# Reading the interface between a minibinder and a TetR-type protein

The target is an HTH TetR-type domain-containing protein from Bacillota: MLLFFYFAKITDERSSKSEVTILKSDEIKEAALKYFTIHGYEGASLSQIAEEVGMKKQSIYAHFKGKDDLFLQVLRDAKETELSSKLQYFSKIDSQNPEKDLYGFLQLVIDLFQKNEQLKFWLRMSFFPPVHLAKVIEKEVLDTENKVQAVLQRKFEDWIDAKVIYGDEAKTSNLAFLGVVDSIMLELVYGNDEKQLKDKLESSWKVFWRGISHQ

The starting design is a 72-residue minibinder: MTLREAKRYFAFFQARLAELLRMLAAAGGDDPEIKRHIDIVLTRLKALDFIFELLRRANGGVDSDNDDPKVV

Co-folded model of the target and the binder:
Amino acid sequence: MLLFFYFAKITDERSSKSEVTILKSDEIKEAALKYFTIHGYEGASLSQIAEEVGMKKQSIYAHFKGKDDLFLQVLRDAKETELSSKLQYFSKIDSQNPEKDLYGFLQLVIDLFQKNEQLKFWLRMSFFPPVHLAKVIEKEVLDTENKVQAVLQRKFEDWIDAKVIYGDEAKTSNLAFLGVVDSIMLELVYGNDEKQLKDKLESSWKVFWRGISHQ
Amino acid sequence: MTLREAKRYFAFFQARLAELLRMLAAAGGDDPEIKRHIDIVLTRLKALDFIFELLRRANGGVDSDNDDPKVV
Repeated sequence: MLLFFYFAKITDERSSKSEVTILKSDEIKEAALKYFTIHGYEGASLSQIAEEVGMKKQSIYAHFKGKDDLFLQVLRDAKETELSSKLQYFSKIDSQNPEKDLYGFLQLVIDLFQKNEQLKFWLRMSFFPPVHLAKVIEKEVLDTENKVQAVLQRKFEDWIDAKVIYGDEAKTSNLAFLGVVDSIMLELVYGNDEKQLKDKLESSWKVFWRGISHQ
Repeated sequence: MTLREAKRYFAFFQARLAELLRMLAAAGGDDPEIKRHIDIVLTRLKALDFIFELLRRANGGVDSDNDDPKVV
């Protein structure tokens, strides 16, 4: 019985302490996201970020090893949010309607990067990383792309086997579709015009879908 | 992003592409992971070509090393 009460006390204290610790670390990362977005990597400082959250710069080091560590943790949180949203989307579809499912994925990508400041930051840093972090970030991008590509590969295999799309090889259709996704992400980085994004989406989608839907 | 910044990024990604192409040749020309890194870098270069066009339009069609209106 003593161990049971000790475990219950640890669980209660740990839960409360974990919530406070998470909020403080999250406050630092939220402020960092703001400063990195406004000033870029070079223009943002740990002193500015610490001041924003009402702490001394030295207290940042209790949570993060330095500016690079803080930057990469902010970036990895955004990466995981993107990845989990994409994987969750595919886990919820079980339809034999690839037209709806694939077009819906393009709409998900647009919504994620237009409506979420964290994911806008991730997208921009994927294209224009700090030079000394470029290889590390390149690996993070590749990791995300590989995981999404693997899930899509299985979906295209299933749709070809069910004869709901036309094609001999799932890899070809998968890579072509990911090319459309890349085109949309490029427009999201540089697009100033929602109409131009819509036109790119509709044109790229129409050509792709025609190619795999036959007829 | 200024024209000067865009030129710095372009030079960086061109050098990275050359490095990756040398790595691919050393691996026998068929390394899927190196090819995916090449695709990432090519996408970045394409993005910079788009930025150069936007900056050129802001300057009335004249390429310049002077700082231009920011695009991003």

Two binder helices lie against a site with greasy patches, including target Phe127, Phe128, Leu142 and Tyr190, beside the charged Lys135 and Glu138. Throughout, residues numbered above 100 are the target's and the rest are the binder's. All structures and binding changes are computed predictions, not measurements. Each design is made from, and compared with, the current lead, the best design so far.

## 1. p.Met1Leu + p.Glu19Pro + p.Arg44Lys

Binder Met1 rests on Phe128, Glu19 pairs with Lys135, and Arg44 lies against Phe127 while hydrogen-bonding to the Ser126 backbone. What happens when all three change?

Predicted binding weakens sharply, and the binder cannot be placed reliably. Proline may disrupt the first helix, and lysine may not reproduce arginine's hydrogen bond, but these effects cannot be separated.

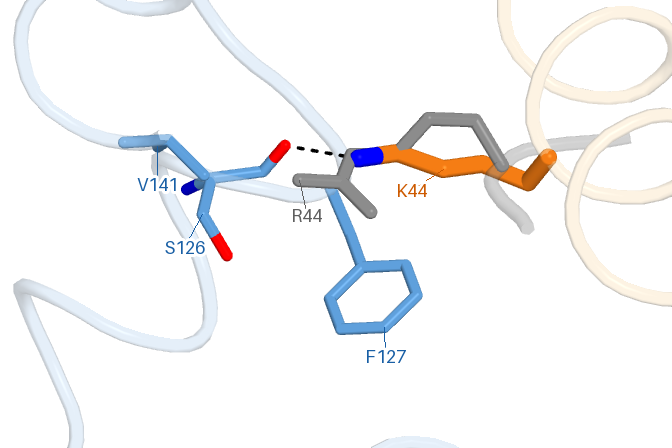
The change p.Arg44Lys near target Ser126 and Phe127, with the old side chain gray, the new one orange and target residues blue. Only one of the repeated predictions is pictured each time, with dashes for its possible hydrogen bonds; the text counts only contacts that most of the models share.

## 2. p.His37Arg

Binder His37, on the second helix, hydrogen-bonds to Glu138 and touches Leu142. How does arginine compare?

The calculation strongly favors it, and this becomes the current lead. Arg37 touches the same neighbors and forms a salt bridge with Glu138, while binder Phe13 gains contact with Phe128. Offering the carboxylate a full positive charge probably contributes.

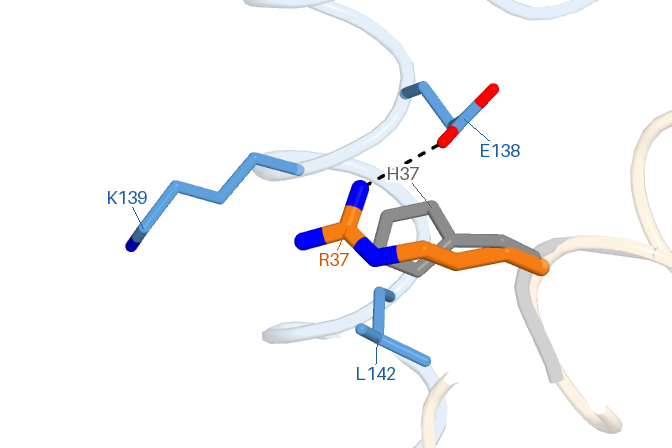
The change p.His37Arg near target Glu138 and Leu142.

## 3. p.Ile40Val

Binder Ile40, a turn further along, nestles against Glu138, Val141 and Leu142. Does removing one carbon matter?

The change is predicted to weaken binding greatly. Valine only grazes the target, and Arg37 loses its salt bridge. Bulk here seems to fill the interface and support the neighboring charge pair.

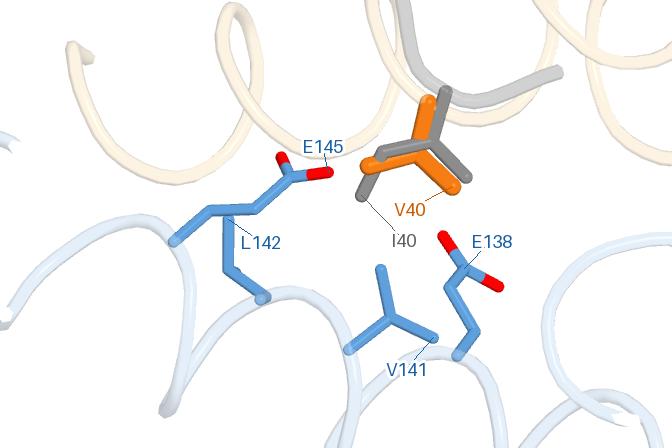
The change p.Ile40Val near target Glu138, Val141 and Leu142.

## 4. p.Tyr9Trp

In the current lead, Tyr9 on the first helix touches Phe128, Pro129 and Val131 and hydrogen-bonds to the backbone at Phe128 and Pro129. What does a larger ring do?

Tryptophan is strongly disfavored. It still touches Phe128 and bonds to Pro129, but tyrosine's other contacts disappear, and Phe13 leaves Phe128. The indole probably matches this target loop less closely.

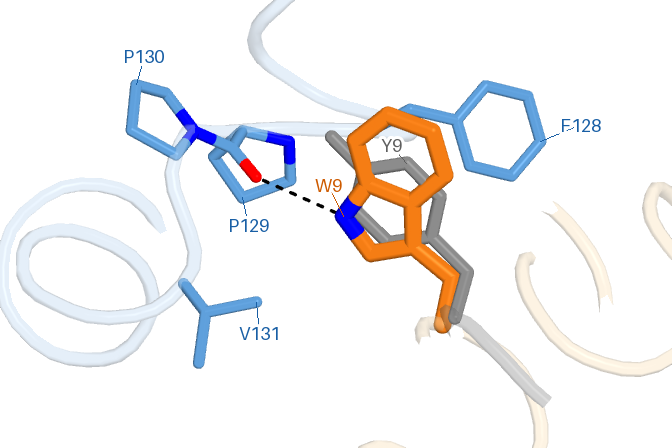
The change p.Tyr9Trp near target Phe128, Pro129 and Val131.

## 5. p.Tyr9Phe + p.Glu33Asp + p.Ile40Val

Binder Tyr9 bonds to the target loop, while Glu33 and Ile40 both meet Leu142. What follows from trimming each?

Computed binding falls steeply. Phe9 stays against the loop but has no hydroxyl for hydrogen bonding, Asp33 hardly reaches Leu142, and Val40 holds only Val141. The valine was costly alone in design 3, so the share of the other changes is unknown.

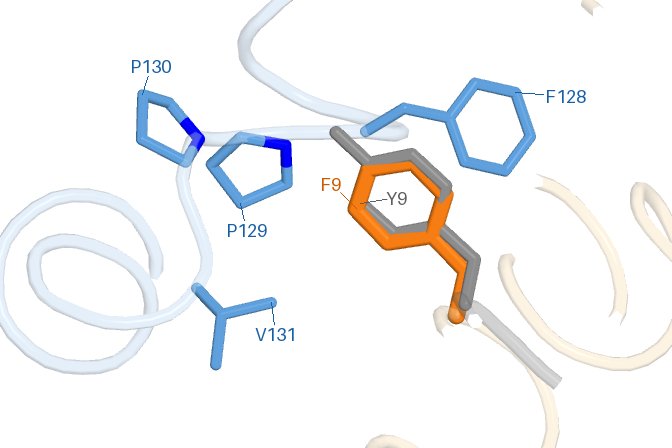
The change p.Tyr9Phe near target Phe128, Pro129 and Val131.

## 6. p.Phe12Ile + p.Arg37Gly + p.Ile40Leu

Binder Phe12 covers Val131 and Ala134, Arg37 pairs with Glu138, and Ile40 sits against Glu138, Val141 and Leu142. How does this combination fare?

It is heavily disfavored by the calculation. Leu40 preserves isoleucine's contacts, but Ile12 misses Ala134, Gly37 cannot form the salt bridge, and binder Glu33 and Arg36 lose Leu142. Glycine is a plausible culprit, though this design does not isolate it.

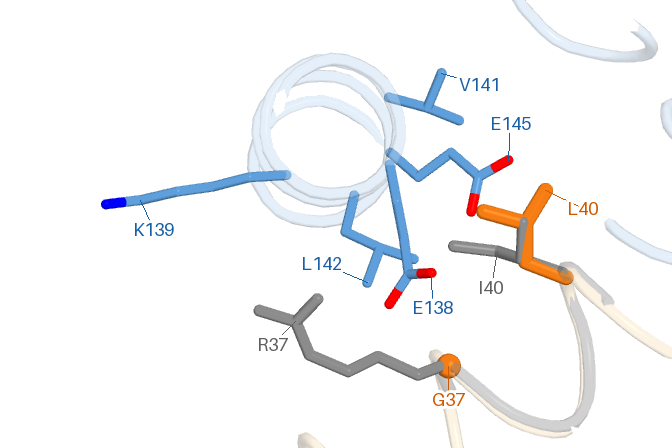
The changes p.Arg37Gly + p.Ile40Leu near target Glu138, Val141 and Leu142.

## 7. p.Arg37Gly

What if binder Arg37, which meets Glu138 and Leu142, is the only residue changed?

Predicted binding is again much weaker. Gly37 makes no lasting target contact, and Phe13 loses Phe128. This change is enough for a large loss, probably because it removes both charge pairing and packing, and perhaps because glycine loosens the helix.

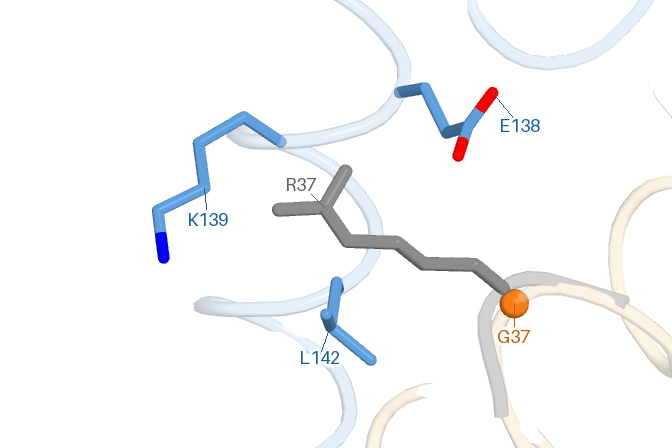
The change p.Arg37Gly near target Glu138 and Leu142.

## 8. p.Phe12Ala + p.Glu33Lys + p.Arg44Phe

Binder Phe12 lies on Val131 and Ala134, Glu33 touches Leu142, and Arg44 bonds to the Ser126 backbone. What comes of changing size, charge and polarity together?

The calculation strongly disfavors the design and finds no dependable bound arrangement. Alanine removes packing surface and phenylalanine cannot donate arginine's hydrogen bond, so either could contribute, as could the charge reversal.

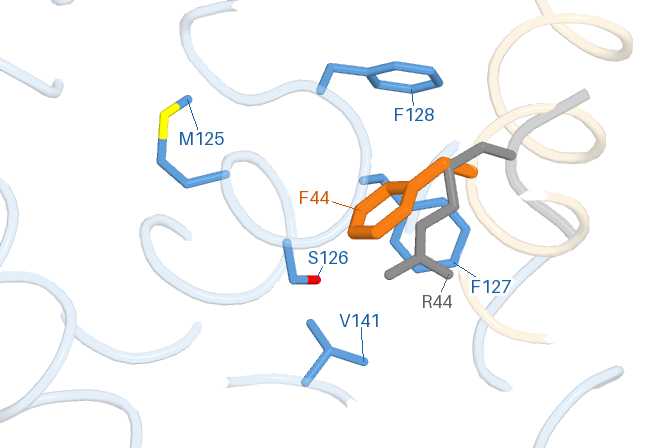
The change p.Arg44Phe, laid onto the earlier design's pose, near target Ser126, Phe127 and Phe128.

## 9. p.Thr43Leu

Binder Thr43, midway along the second helix, touches Phe127 and Leu186. How does leucine do there?

It is predicted to strengthen binding and joins Arg37 in the current lead. Leu43 keeps threonine's neighbors and also reaches Asp182. A longer nonpolar side chain likely suits this largely greasy patch, and leucine is also a better helix former.

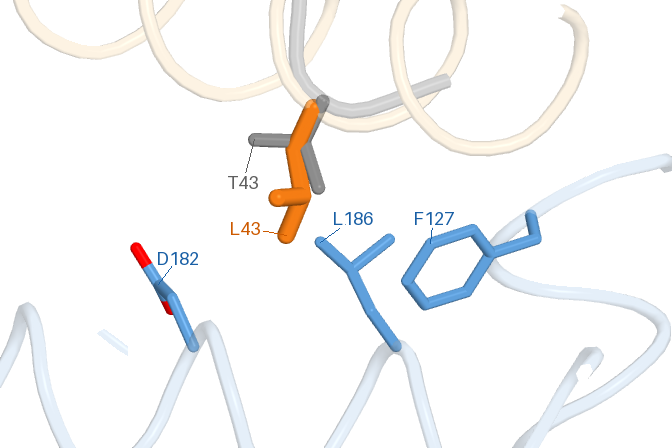
The change p.Thr43Leu near target Phe127, Asp182 and Leu186.

## 10. p.Arg36Pro + p.Ala47Ile + p.Ile51Thr

Along the second helix, Arg36 hydrogen-bonds to Asn146 and Gln149, Ala47 faces Phe127 and Phe128, and Ile51 touches Phe128 and Tyr190. What is the net effect of replacing them?

Modelled binding weakens greatly. Ile47 additionally reaches Leu186 and Tyr190, and Thr51 trades its packing for a hydrogen bond to Tyr190. Pro36 loses arginine's hydrogen bonds and may distort the helix. Whichever change is responsible, the added contacts do not compensate.

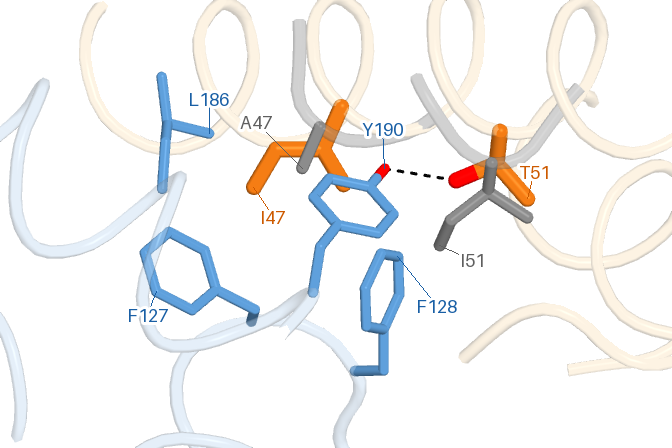
The changes p.Ala47Ile + p.Ile51Thr near target Phe127, Phe128, Leu186 and Tyr190.

## 11. p.Arg36Gln

Binder Arg36 leans on Leu142 as well as bonding to Asn146 and Gln149. Does its charge matter?

Predicted binding is essentially unchanged, and the current lead keeps arginine. Glutamine makes the same contacts, suggesting that these neutral target amides are content with an uncharged hydrogen-bonding partner.

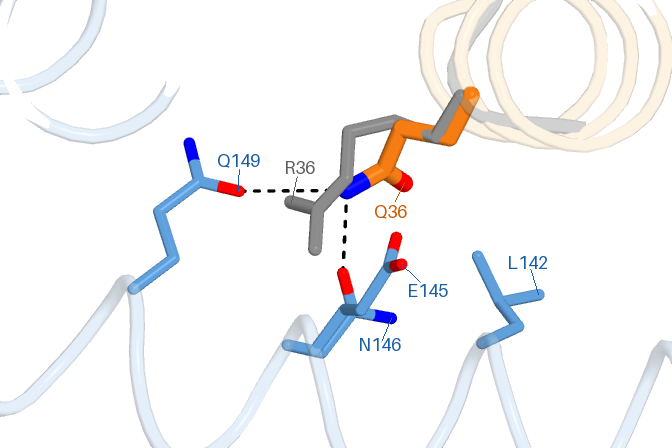
The change p.Arg36Gln near target Leu142, Asn146 and Gln149.

## 12. p.Ala47Arg

Binder Ala47 sits against Phe127 and Phe128. What happens with a long, charged side chain in its place?

Arginine is strongly disfavored, and the binder's position becomes uncertain. The likely difficulty is fitting both bulk and charge into a close, hydrophobic space.

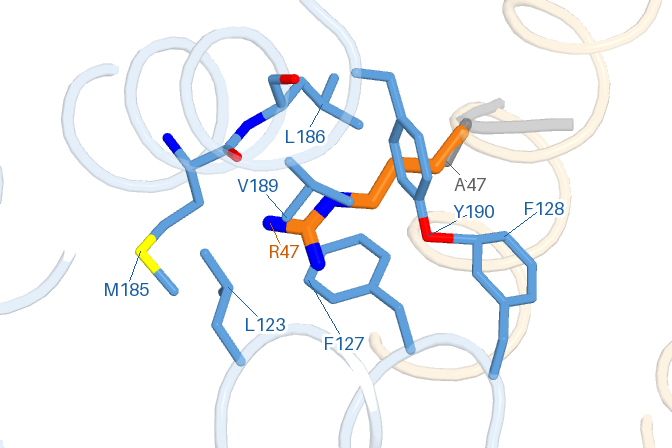
The change p.Ala47Arg, laid onto the earlier design's pose, near target Phe127, Phe128, Leu186 and Tyr190.

## 13. p.Phe12Tyr + p.Arg37His + p.Ile40Phe

In the current lead, Phe12 covers Val131 and Ala134, Arg37 pairs with Glu138, and Ile40 touches Val141 and Leu142. How does restoring histidine alongside two new aromatic residues turn out?

The combination is favored by the calculation, and all three changes enter the current lead. Tyr12 keeps phenylalanine's contacts, His37 hydrogen-bonds to Glu138, and Phe40 spans Glu138, Val141 and Leu142, although Glu33 loses Leu142 and Ile51 loses Tyr190. Since arginine outperformed histidine in design 2, fuller packing at position 40 may offset the lost salt bridge, but no single change can be credited.

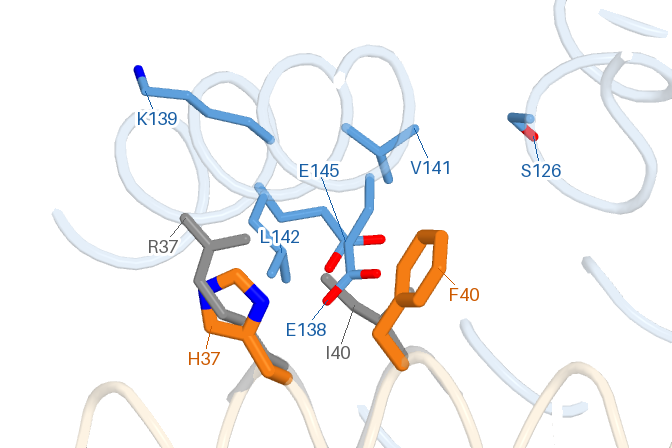
The changes p.Arg37His + p.Ile40Phe near target Glu138, Val141 and Leu142.

## 14. p.Arg8Val

Binder Arg8, early in the first helix, rests against Val131. What does a short hydrophobic residue do here?

Computed binding stays about level, and the change is not kept. Val8 only brushes Val131, while Arg36 gains packing against Asn146. The contact at position 8 appears peripheral.

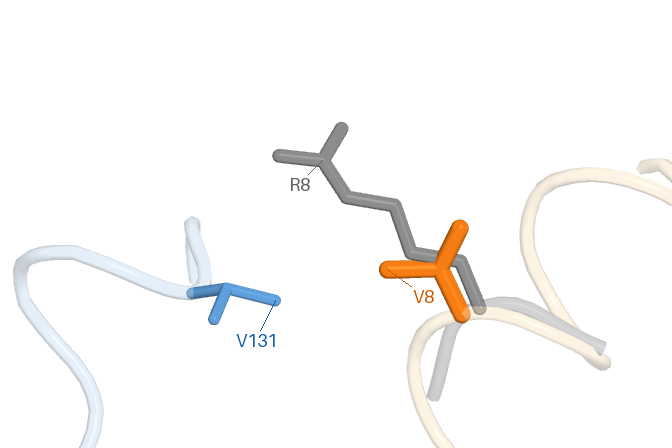
The change p.Arg8Val near target Val131.

## 15. p.Arg16Lys

Binder Arg16, on the first helix, forms a salt bridge with Glu138 and lies against the similarly charged Lys135. Can lysine stand in?

The swap is predicted to weaken binding substantially. Lys16 still pairs with Glu138 but leaves Lys135, and the Glu19 salt bridge to Lys135 disappears. Tyr12 gains a hydrogen bond to Glu138 but loses Val131. Arginine's longer, flat-ended side chain may organize this network in a way charge alone cannot.

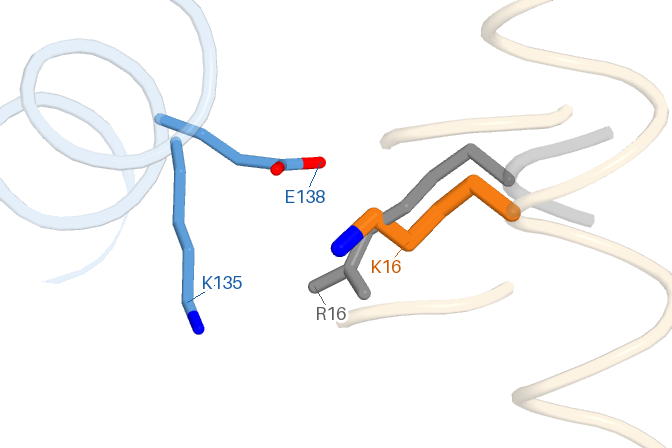
The change p.Arg16Lys near target Lys135 and Glu138.

## 16. p.Arg16Pro + p.Arg44Pro + p.Leu54Phe

Binder Arg16 pairs with Glu138, Arg44 meets Ser126 and Phe127, and Leu54 just skims Asn192. What results from these three changes?

The design is heavily disfavored, with no trustworthy model of the complex. A proline within each helix probably disturbs the fold, besides removing the arginine contacts. The effect of Phe54 cannot be read separately.

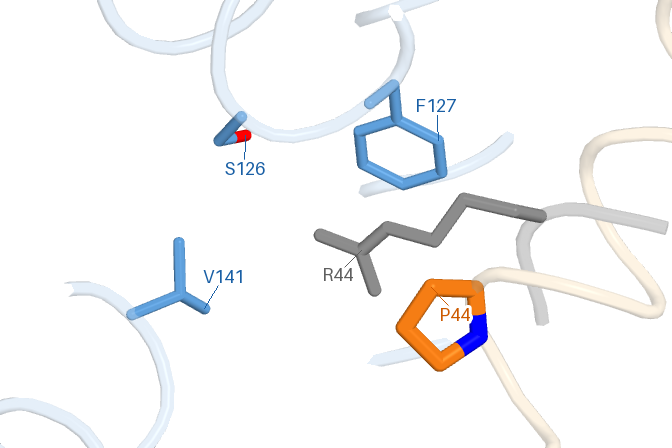
The change p.Arg44Pro, laid onto the earlier design's pose, near target Ser126 and Phe127.

## 17. p.Arg8Glu

Binder Arg8 touches Val131. Does reversing its charge make a difference?

Predicted binding is about the same, and the current lead stands. Glu8 has no persistent target contact, which agrees with design 14 in suggesting that this position contributes little.

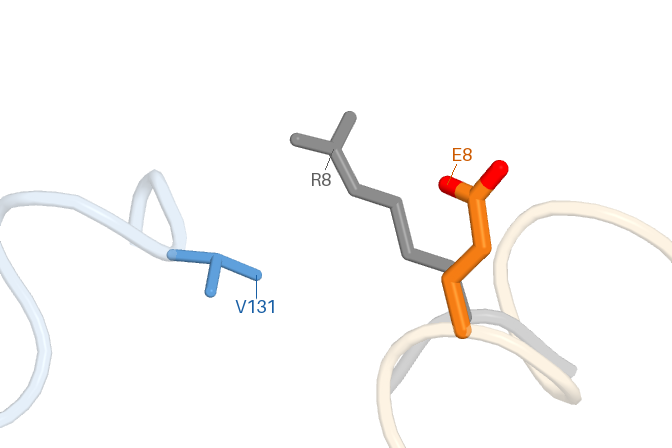
The change p.Arg8Glu near target Val131.

## What the predictions favor

The best design overall is design 13, predicted to bind far more strongly than the start. It carries p.Phe12Tyr + p.Ile40Phe + p.Thr43Leu, with position 37 back at histidine.

Its sequence is: MTLREAKRYFAYFQARLAELLRMLAAAGGDDPEIKRHIDFVLLRLKALDFIFELLRRANGGVDSDNDDPKVV

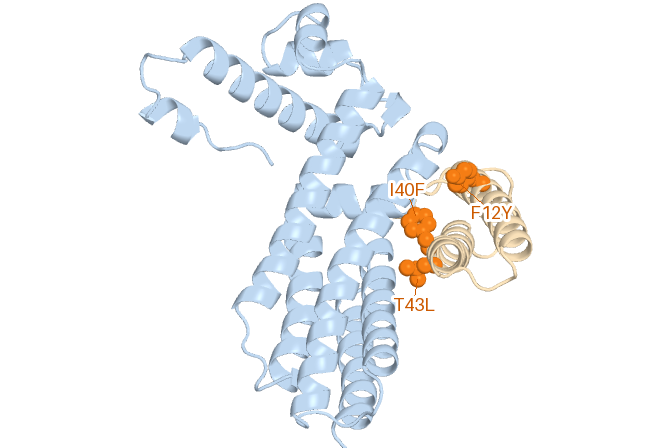
The whole final complex, with the target pale blue, the binder pale orange and side chains that differ from the start as orange spheres.

On the binder's first helix, the predictions favor tyrosine at position 9 against the Phe128 and Pro129 backbone, and arginine at 16 beside Lys135 and Glu138. The favored designs also keep an aromatic ring at 12 and Glu19 opposite Lys135, though neither was varied alone.

On the second helix, they favor a partner for Glu138 at 37: arginine, or histidine when accompanied by Tyr12 and Phe40. They also favor a bulky hydrophobic residue at 40 over Val141 and Leu142, leucine at 43 by Phe127 and Leu186, and a small alanine at 47. Arg44 bonds to the Ser126 backbone in every lead, but was only replaced in combinations.

Position 8 is tolerant, and 36 accepts glutamine. The calculations argue against proline within the helices, glycine at 37, valine at 40, arginine at 47, and even the seemingly mild swaps to tryptophan at 9 or lysine at 16.